# Helix, strand and loop: a nanobody on a coactosin-like protein

## The starting design and how it sits

The target is coactosin-like protein from the worm *Dimorphilus gyrociliatus*, possibly one domain of it. Proteins of this family are known for binding actin filaments. The binder is a nanobody, numbered here straight along its chain.

Target sequence: MDRQAIIEAYEDVRSDQTPTSWALFGFDDSDKIVLICSGNDNSEFLEKIADDQRQFVFVRVTTGDELSKRAKFAFISWIGENVAALKRAKMTQARSLIKEVVKSFSAEISPSDKDEITEEKILQEVKRAGGANYGTGM

Starting binder sequence: EVQLVESGGGLVQAGGSLRLSCAASGSIFSPGLKRWYRQAPGKQRELVASIFSSGITNYVDSVKGRFTISRDNAENTLYLQMNSLKPEDTAVYYCWDMPLGDGIRYYWGQGTQVTVSS

A model of the two together, with the target as the first chain:
Amino acid sequence: MDRQAIIEAYEDVRSDQTPTSWALFGFDDSDKIVLICSGNDNSEFLEKIADDQRQFVFVRVTTGDELSKRAKFAFISWIGENVAALKRAKMTQARSLIKEVVKSFSAEISPSDKDEITEEKILQEVKRAGGANYGTGM
Amino acid sequence: EVQLVESGGGLVQAGGSLRLSCAASGSIFSPGLKRWYRQAPGKQRELVASIFSSGITNYVDSVKGRFTISRDNAENTLYLQMNSLKPEDTAVYYCWDMPLGDGIRYYWGQGTQVTVSS
Repeated sequence: MDRQAIIEAYEDVRSDQTPTSWALFGFDDSDKIVLICSGNDNSEFLEKIADDQRQFVFVRVTTGDELSKRAKFAFISWIGENVAALKRAKMTQARSLIKEVVKSFSAEISPSDKDEITEEKILQEVKRAGGANYGTGM
Repeated sequence: EVQLVESGGGLVQAGGSLRLSCAASGSIFSPGLKRWYRQAPGKQRELVASIFSSGITNYVDSVKGRFTISRDNAENTLYLQMNSLKPEDTAVYYCWDMPLGDGIRYYWGQGTQVTVSS
């Protein structure tokens, strides 16, 4: 993997001093994990998720009310339905490799389709992972 | 220890151009993530542009198509080419550098004033 590019994108999304809210990672022709792009509008990465691609997204969402906003993070592992079996089988190792850099997030999502990773759905997942842990267990 | 020095600021008429430079004093300017920020009077500091170690660039919408971030690894210098300048671009411009490594350390420059008159 291009470790430095992933470090840079991880810091960029986590920083309170940038508008960057998501980073999209993919695989180059040598099957190496690389940064594809990043942006500040969470609807934009959905347009770049493709059925023939293996992709990761590190994404920032804001929880709480007007007086107590908190940044939460999700890690998304996407395997497109048209991805060949050999590449699909390699995704478990690739996921472990990128997590050496992308270490801190509230929720991990391995969606079956794009409807599971709208900003609303991501927000639900980060709230579920964080909000139910105290007193009631999750 | 890295110290960053900006240069190339000044007074320019609207529609004009300036090129800002940023260099590290006394050490090699690593090819890591670099940014330009600006702070207008009475406003919060805002990101202007980023250049990643990969060469990928990002810009805020207000400068897209007018400003170009670049670097020269042989000269160890970061640039911001600013074209079609507007009075709202008036600010102190800061370079920012994250060295190669774990992504924890970063450094700010001291700033250079850009003033765009109408």

Every pose and every ranking below comes from structure prediction; nothing has been measured at the bench.

The modelled site has three parts: a helix carrying Q4, E8, E11 and D12, a strand running through L35 to S38, and a loop around Q17 to P19. In the binder's first loop, L33 packs against the target's E8 and its backbone hydrogen-bonds there, while R35 forms salt bridges with E11 and D12. In the second loop, F52 packs on E8, D12 and L35, S53 hydrogen-bonds to E8, I56 covers L35, and N58 hydrogen-bonds to S38. In the third, M98 packs on E8 and E11, L100 packs on Q4, and the backbone of G101 hydrogen-bonds to Q4. From the framework, Y37 reaches Q17 and L47 rests on T18 and P19.

## The second and third loops against strand and helix

The binder's N58 sits at the end of the second loop and hydrogen-bonds to the target's S38. What follows from N to W at position 58?

Predicted binding is far weaker, and the starting design remains the running best. The model finds no placement it trusts, so there are no new contacts to read. Tryptophan is much larger than asparagine, and the likely trouble is room beside the strand.

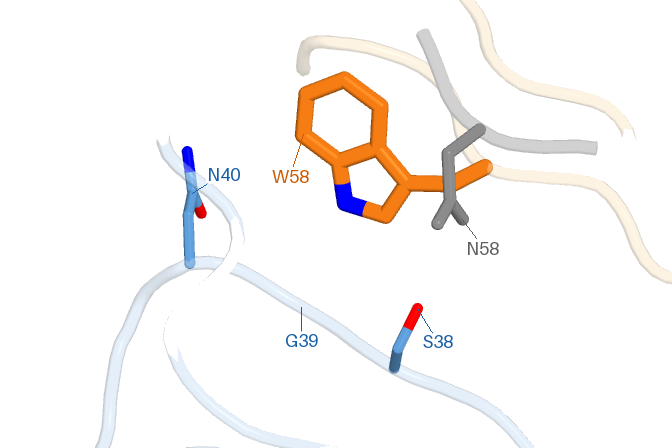
N to W at position 58, near the target's S38, G39 and N40, with the old side chain gray, the new one orange and target residues blue. These views use one predicted model apiece and draw its polar contacts as dashes; the text follows the consensus of the predictions, so the two can differ.

In the third loop, G101 has no side chain to offer, but its backbone hydrogen-bonds to the target's Q4. How does G to Y at position 101 rank?

Far worse, so the running best is unchanged. Again no dependable pose emerges. A large aromatic ring where there was only a hydrogen probably crowds the helix.

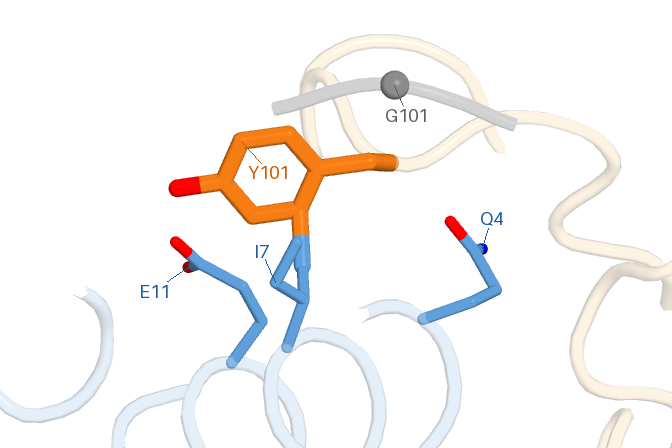
G to Y at position 101, with the target's Q4, I7 and E11.

F52, in the second loop, lies between helix and strand, packing on the target's E8, D12 and L35. What does F to Y at position 52 do?

This variant ranks better and becomes the running best. Y52 keeps the old packing, adds A9 and S38, and hydrogen-bonds to D12 and S38. Elsewhere, L33 gives up its backbone bond to E8, M98 its packing on E8, and L100 its packing on Q4. The likely gain is the hydroxyl group, which gives an aromatic ring something polar to offer polar neighbors.

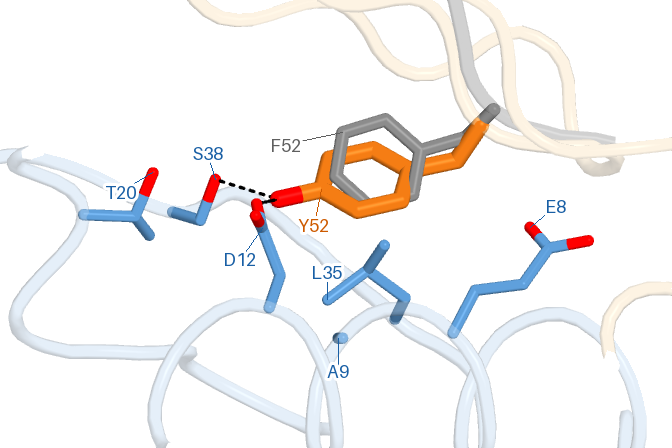
F to Y at position 52, with the target's E8, A9, D12, T20, L35 and S38.

## The first loop beside the helix

P31 makes only slight contact with the target's E8. Does P to L at position 31 change the ranking?

Hardly: predicted binding is about the same, and the tyrosine variant stays the running best. L31 has no lasting contact with the target, though M98 regains its packing on E8. A residue at the margin probably has little influence either way.

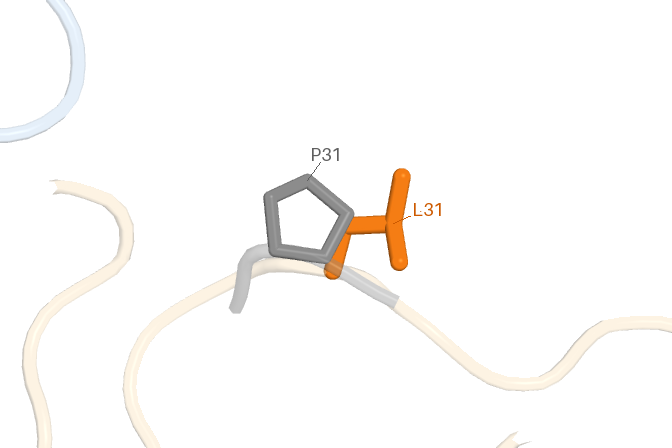
P to L at position 31, with no target residue close enough to be drawn.

## The second loop between helix and strand

Y52 now packs on the target's E8, A9, D12, L35 and S38 and hydrogen-bonds to D12 and S38. Where does Y to W at position 52 leave the design?

Much further down the ranking, so Y52 stays. The prediction offers no pose worth interpreting. Phenylalanine also lacks the hydroxyl yet gives a confident pose here, so the extra size of tryptophan is the likelier problem.

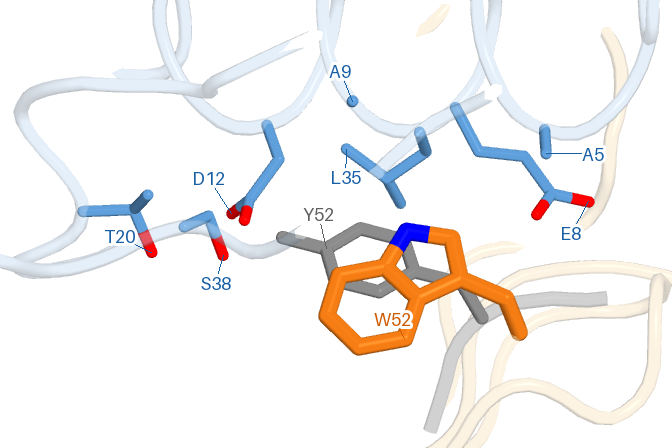
Y to W at position 52, with the target's A5, E8, A9, D12, T20, L35 and S38.

I56 packs on two strand residues of the target, L35 and I36. What is the effect of I to F at position 56?

Predicted binding is much weaker, and the running best holds. The complex is not placed with confidence. Phenylalanine is just as water-shy as isoleucine, which points to its bulk rather than its polarity.

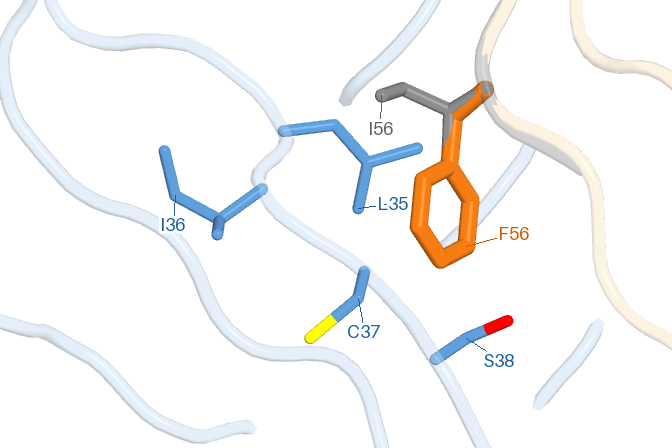
I to F at position 56, the variant laid onto the earlier design's pose, with the target's L35, I36, C37 and S38.

## The first loop and its charged neighbors

In the running best, R35 forms a salt bridge with the target's D12. What happens on R to E at position 35, which reverses the charge?

The variant ranks far worse and is not kept. No reliable arrangement is predicted. A negative side chain facing the acidic D12 would be repelled rather than attracted, a plausible cause.

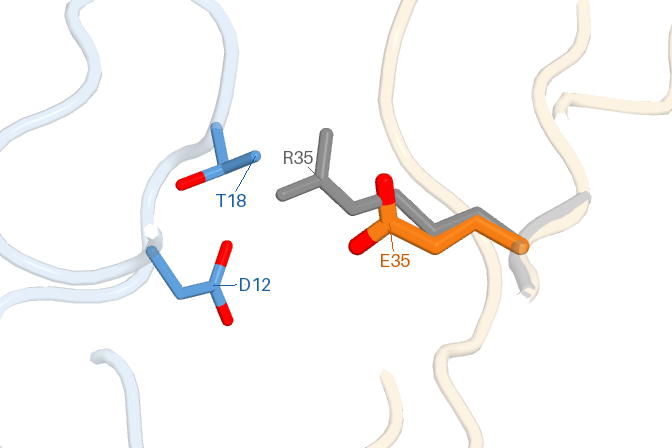
R to E at position 35, the variant laid onto the earlier design's pose, with the target's D12 and T18.

G32 lies close to the target's E8 but touches it only lightly. How does G to D at position 32 compare?

It falls well behind the running best, which stands. The modelled complex loses its definition, leaving no contacts to describe. Aspartate brings a negative charge toward the negative E8, so repulsion is again a reasonable guess.

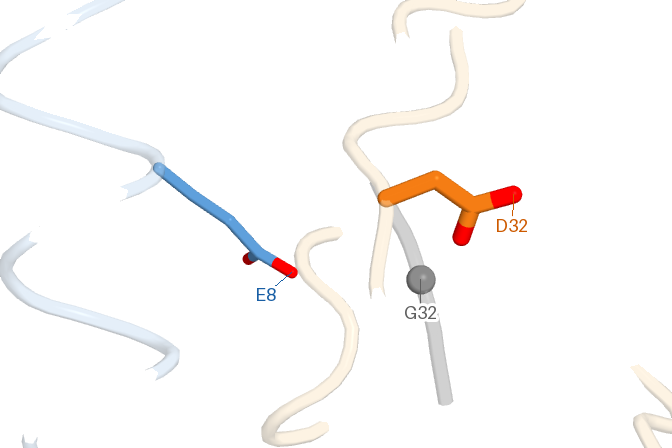
G to D at position 32, with the target's E8.

## The third loop over the helix

In the running best, G101 only brushes the target's Q4, I7 and E8. What does G to V at position 101 bring?

Predicted binding is essentially level, and glycine is retained. V101 still grazes Q4 and I7, and L33 recovers its backbone hydrogen bond to E8. Valine is far smaller than the tyrosine tried here on the starting design, which may be why it is tolerated.

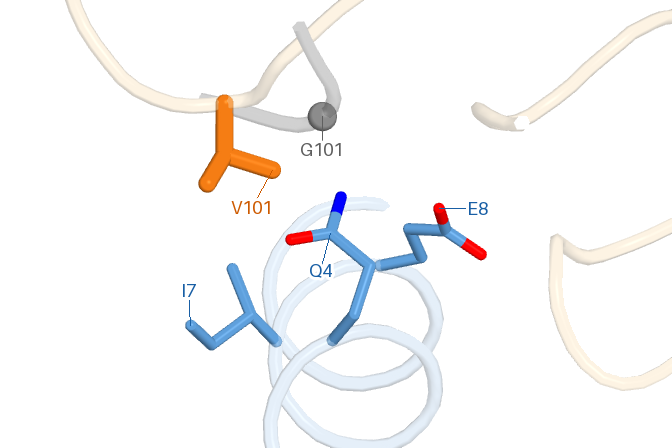
G to V at position 101, with the target's Q4, I7 and E8.

## The second loop, from the helix to the strand

S53 hydrogen-bonds to the target's E8 through both its backbone and its side chain. How does S to N at position 53 fare?

It ranks far worse, and the running best keeps its serine. The model commits to no pose. Asparagine is polar too, so its larger size is a better suspect than lost polarity.

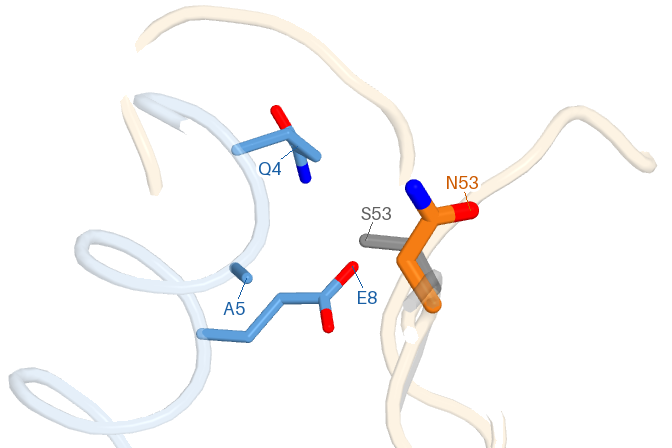
S to N at position 53, with the target's Q4, A5 and E8.

I56 still packs on the target's L35 and I36. Does I to L at position 56, a swap between side chains of equal size but different shape, alter the result?

Yes: predicted binding is weaker, though not drastically, and isoleucine stays. L56 packs on the same two residues. L33 regains its backbone bond to E8, M98 its packing on E8 and L100 its packing on Q4, while Y52 loses its packing on S38. That tally does not explain the lower rank; a poorer fit of leucine's shape is possible.

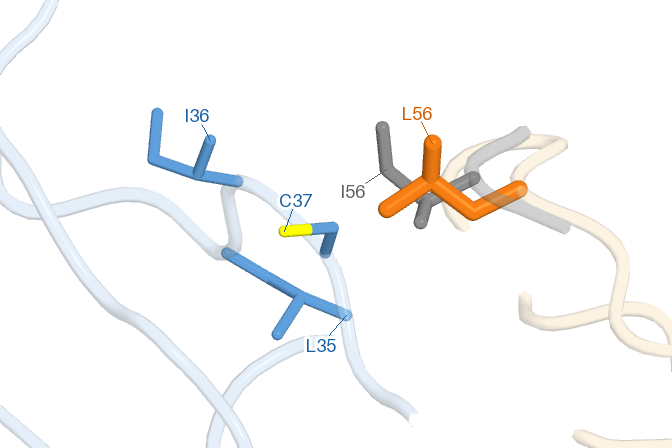
I to L at position 56, with the target's L35, I36 and C37.

With S53 still bonded twice to the target's E8, what does S to F at position 53 do?

The ranking drops steeply, and the running best is untouched. There is no trustworthy pose to examine. As with asparagine, the added bulk is a likely reason.

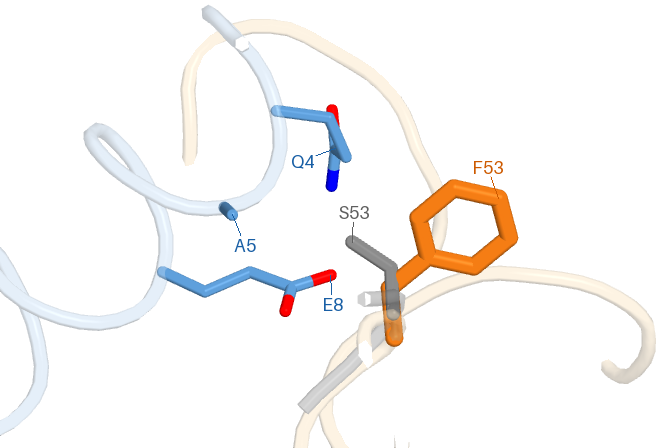
S to F at position 53, with the target's Q4, A5 and E8.

Against the same strand pair, L35 and I36, how does I to R at position 56 rank?

Far worse, so I56 remains. The prediction does not settle on a credible complex. A long, charged side chain is probably a poor partner for two greasy residues.

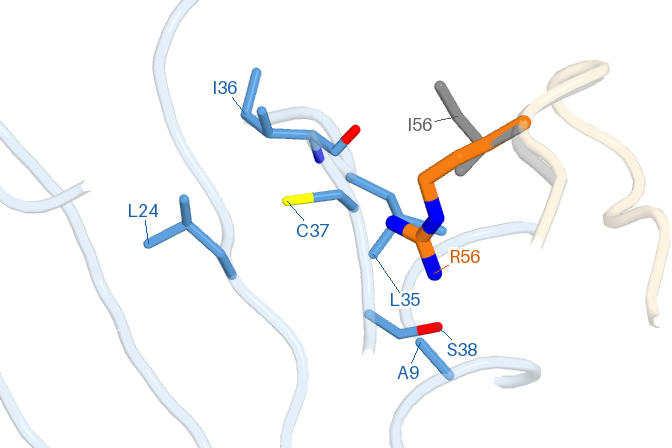
I to R at position 56, the variant laid onto the earlier design's pose, with the target's A9, L24, L35, I36, C37 and S38.

I to V at position 56 trims one carbon from the side chain that packs on the target's L35 and I36. What comes of it?

Predicted binding is stronger, and this variant is the new running best. V56 holds both strand contacts, and L33 regains its backbone hydrogen bond to E8. Valine keeps a greasy, branched side chain in slightly less space, which may suit the strand.

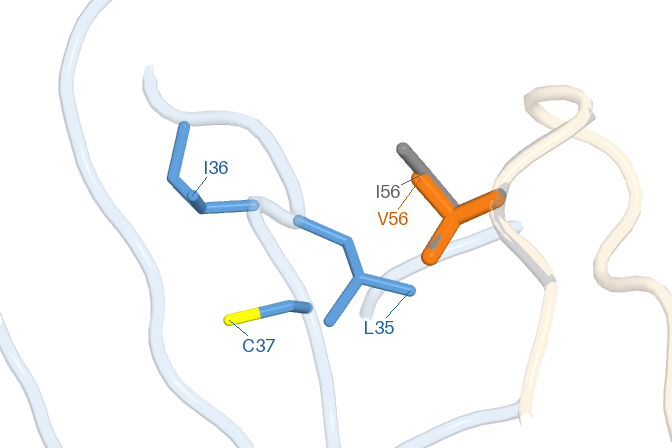
I to V at position 56, with the target's L35, I36 and C37.

## The third loop near E11

G103 lightly touches the target's E11. What does G to E at position 103 change?

The variant ranks worse and is set aside. E103 has no steady contact with the target, and L100 exchanges its backbone hydrogen bond to Q4 for packing on the same residue. Like charges at E103 and E11 probably keep apart.

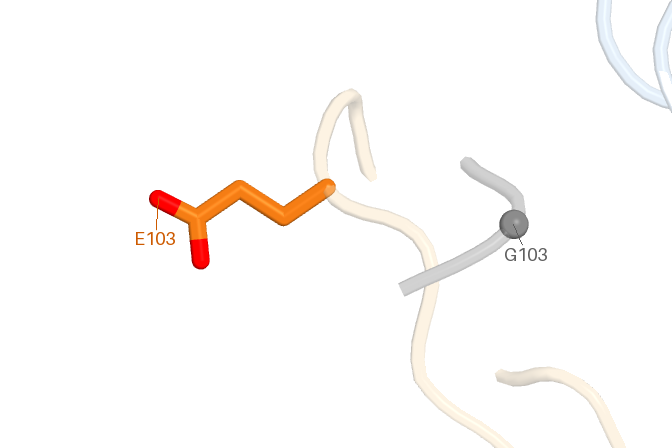
G to E at position 103, the old binder laid onto the new pose, with no target residue close enough to be drawn.

## The first loop, from its edge to D12

S30 has no steady contact with the target. Does S to A at position 30 matter?

Not noticeably: the ranking is about even, and serine is kept. A30 has no steady contact either, which fits a side chain that takes no part in the interface.

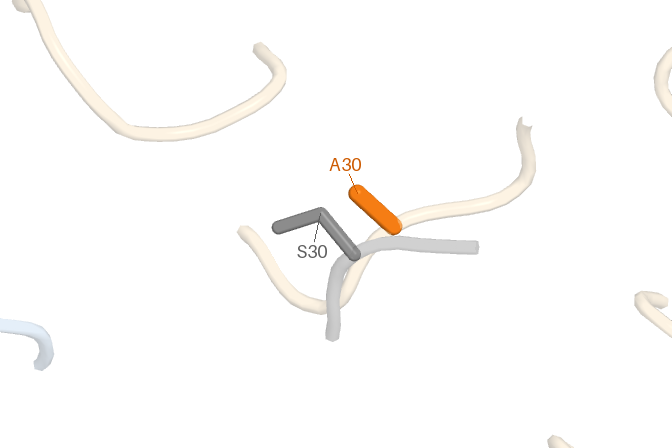
S to A at position 30, with no target residue close enough to be drawn.

R35 still holds its salt bridge with the target's D12. What is the result of R to I at position 35, which removes the charge?

The variant ranks better and becomes the running best. I35 only skims T18, but its neighbors shift: P31 packs on Q4, the backbone of G32 hydrogen-bonds to E8, and L33 packs on D12. In return, L33 gives up its contacts with E8, and L47 its packing on T18. The rearranged loop may repay the lost salt bridge, though the contacts alone cannot prove it.

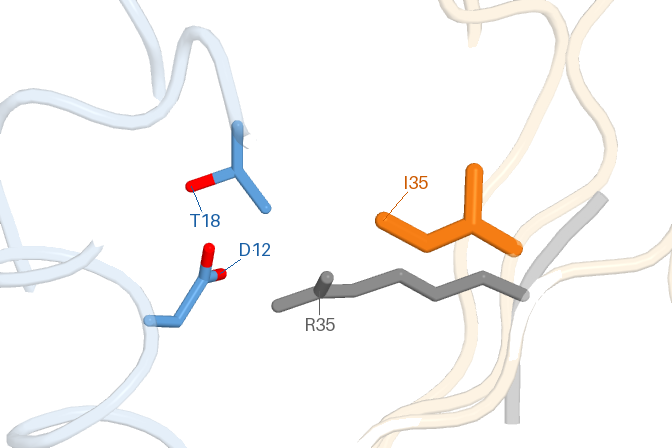
R to I at position 35, with the target's D12 and T18.

## The overall best

That last variant is the best overall. It carries Y52, V56 and I35, and its predicted binding is far stronger than the starting design's.

Final binder sequence: EVQLVESGGGLVQAGGSLRLSCAASGSIFSPGLKIWYRQAPGKQRELVASIYSSGVTNYVDSVKGRFTISRDNAENTLYLQMNSLKPEDTAVYYCWDMPLGDGIRYYWGQGTQVTVSS

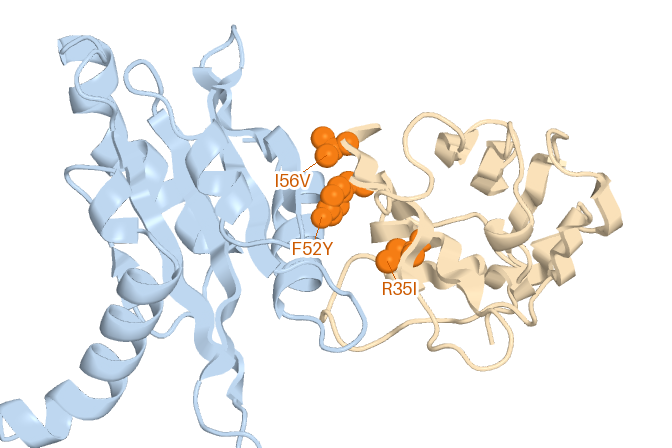
The whole final complex, target pale blue and binder pale orange, with the side chains that differ from the start as orange spheres.

## What this target wants from a binder

The predictions favor a second loop that fits closely between helix and strand. Position 52 wants an aromatic ring with a hydroxyl: tyrosine ranks above phenylalanine, and tryptophan fails to give a confident pose. Position 53 favors small serine, bonded to E8, over asparagine or phenylalanine. Position 56 wants a compact, branched, greasy side chain against L35, with valine ahead of isoleucine, leucine lower, and phenylalanine and arginine far behind. Position 58 favors asparagine, bonded to S38, over the one alternative tried, tryptophan.

In the first loop, position 35 does better with isoleucine than with arginine, despite the lost salt bridge, and much worse with glutamate. Whether other uncharged residues would serve as well is untested. Positions 30 and 31 tolerate the single changes tried.

In the third loop, position 101 accepts valine but not tyrosine, though the two were tried on different backgrounds, and position 103 favors glycine over glutamate.

Two things look best avoided: new negative charge near E8, E11 and D12, since every such replacement ranks lower, and added bulk in the second loop, where every larger side chain tried at 53, 56 and 58, and tryptophan at 52, ranks far worse.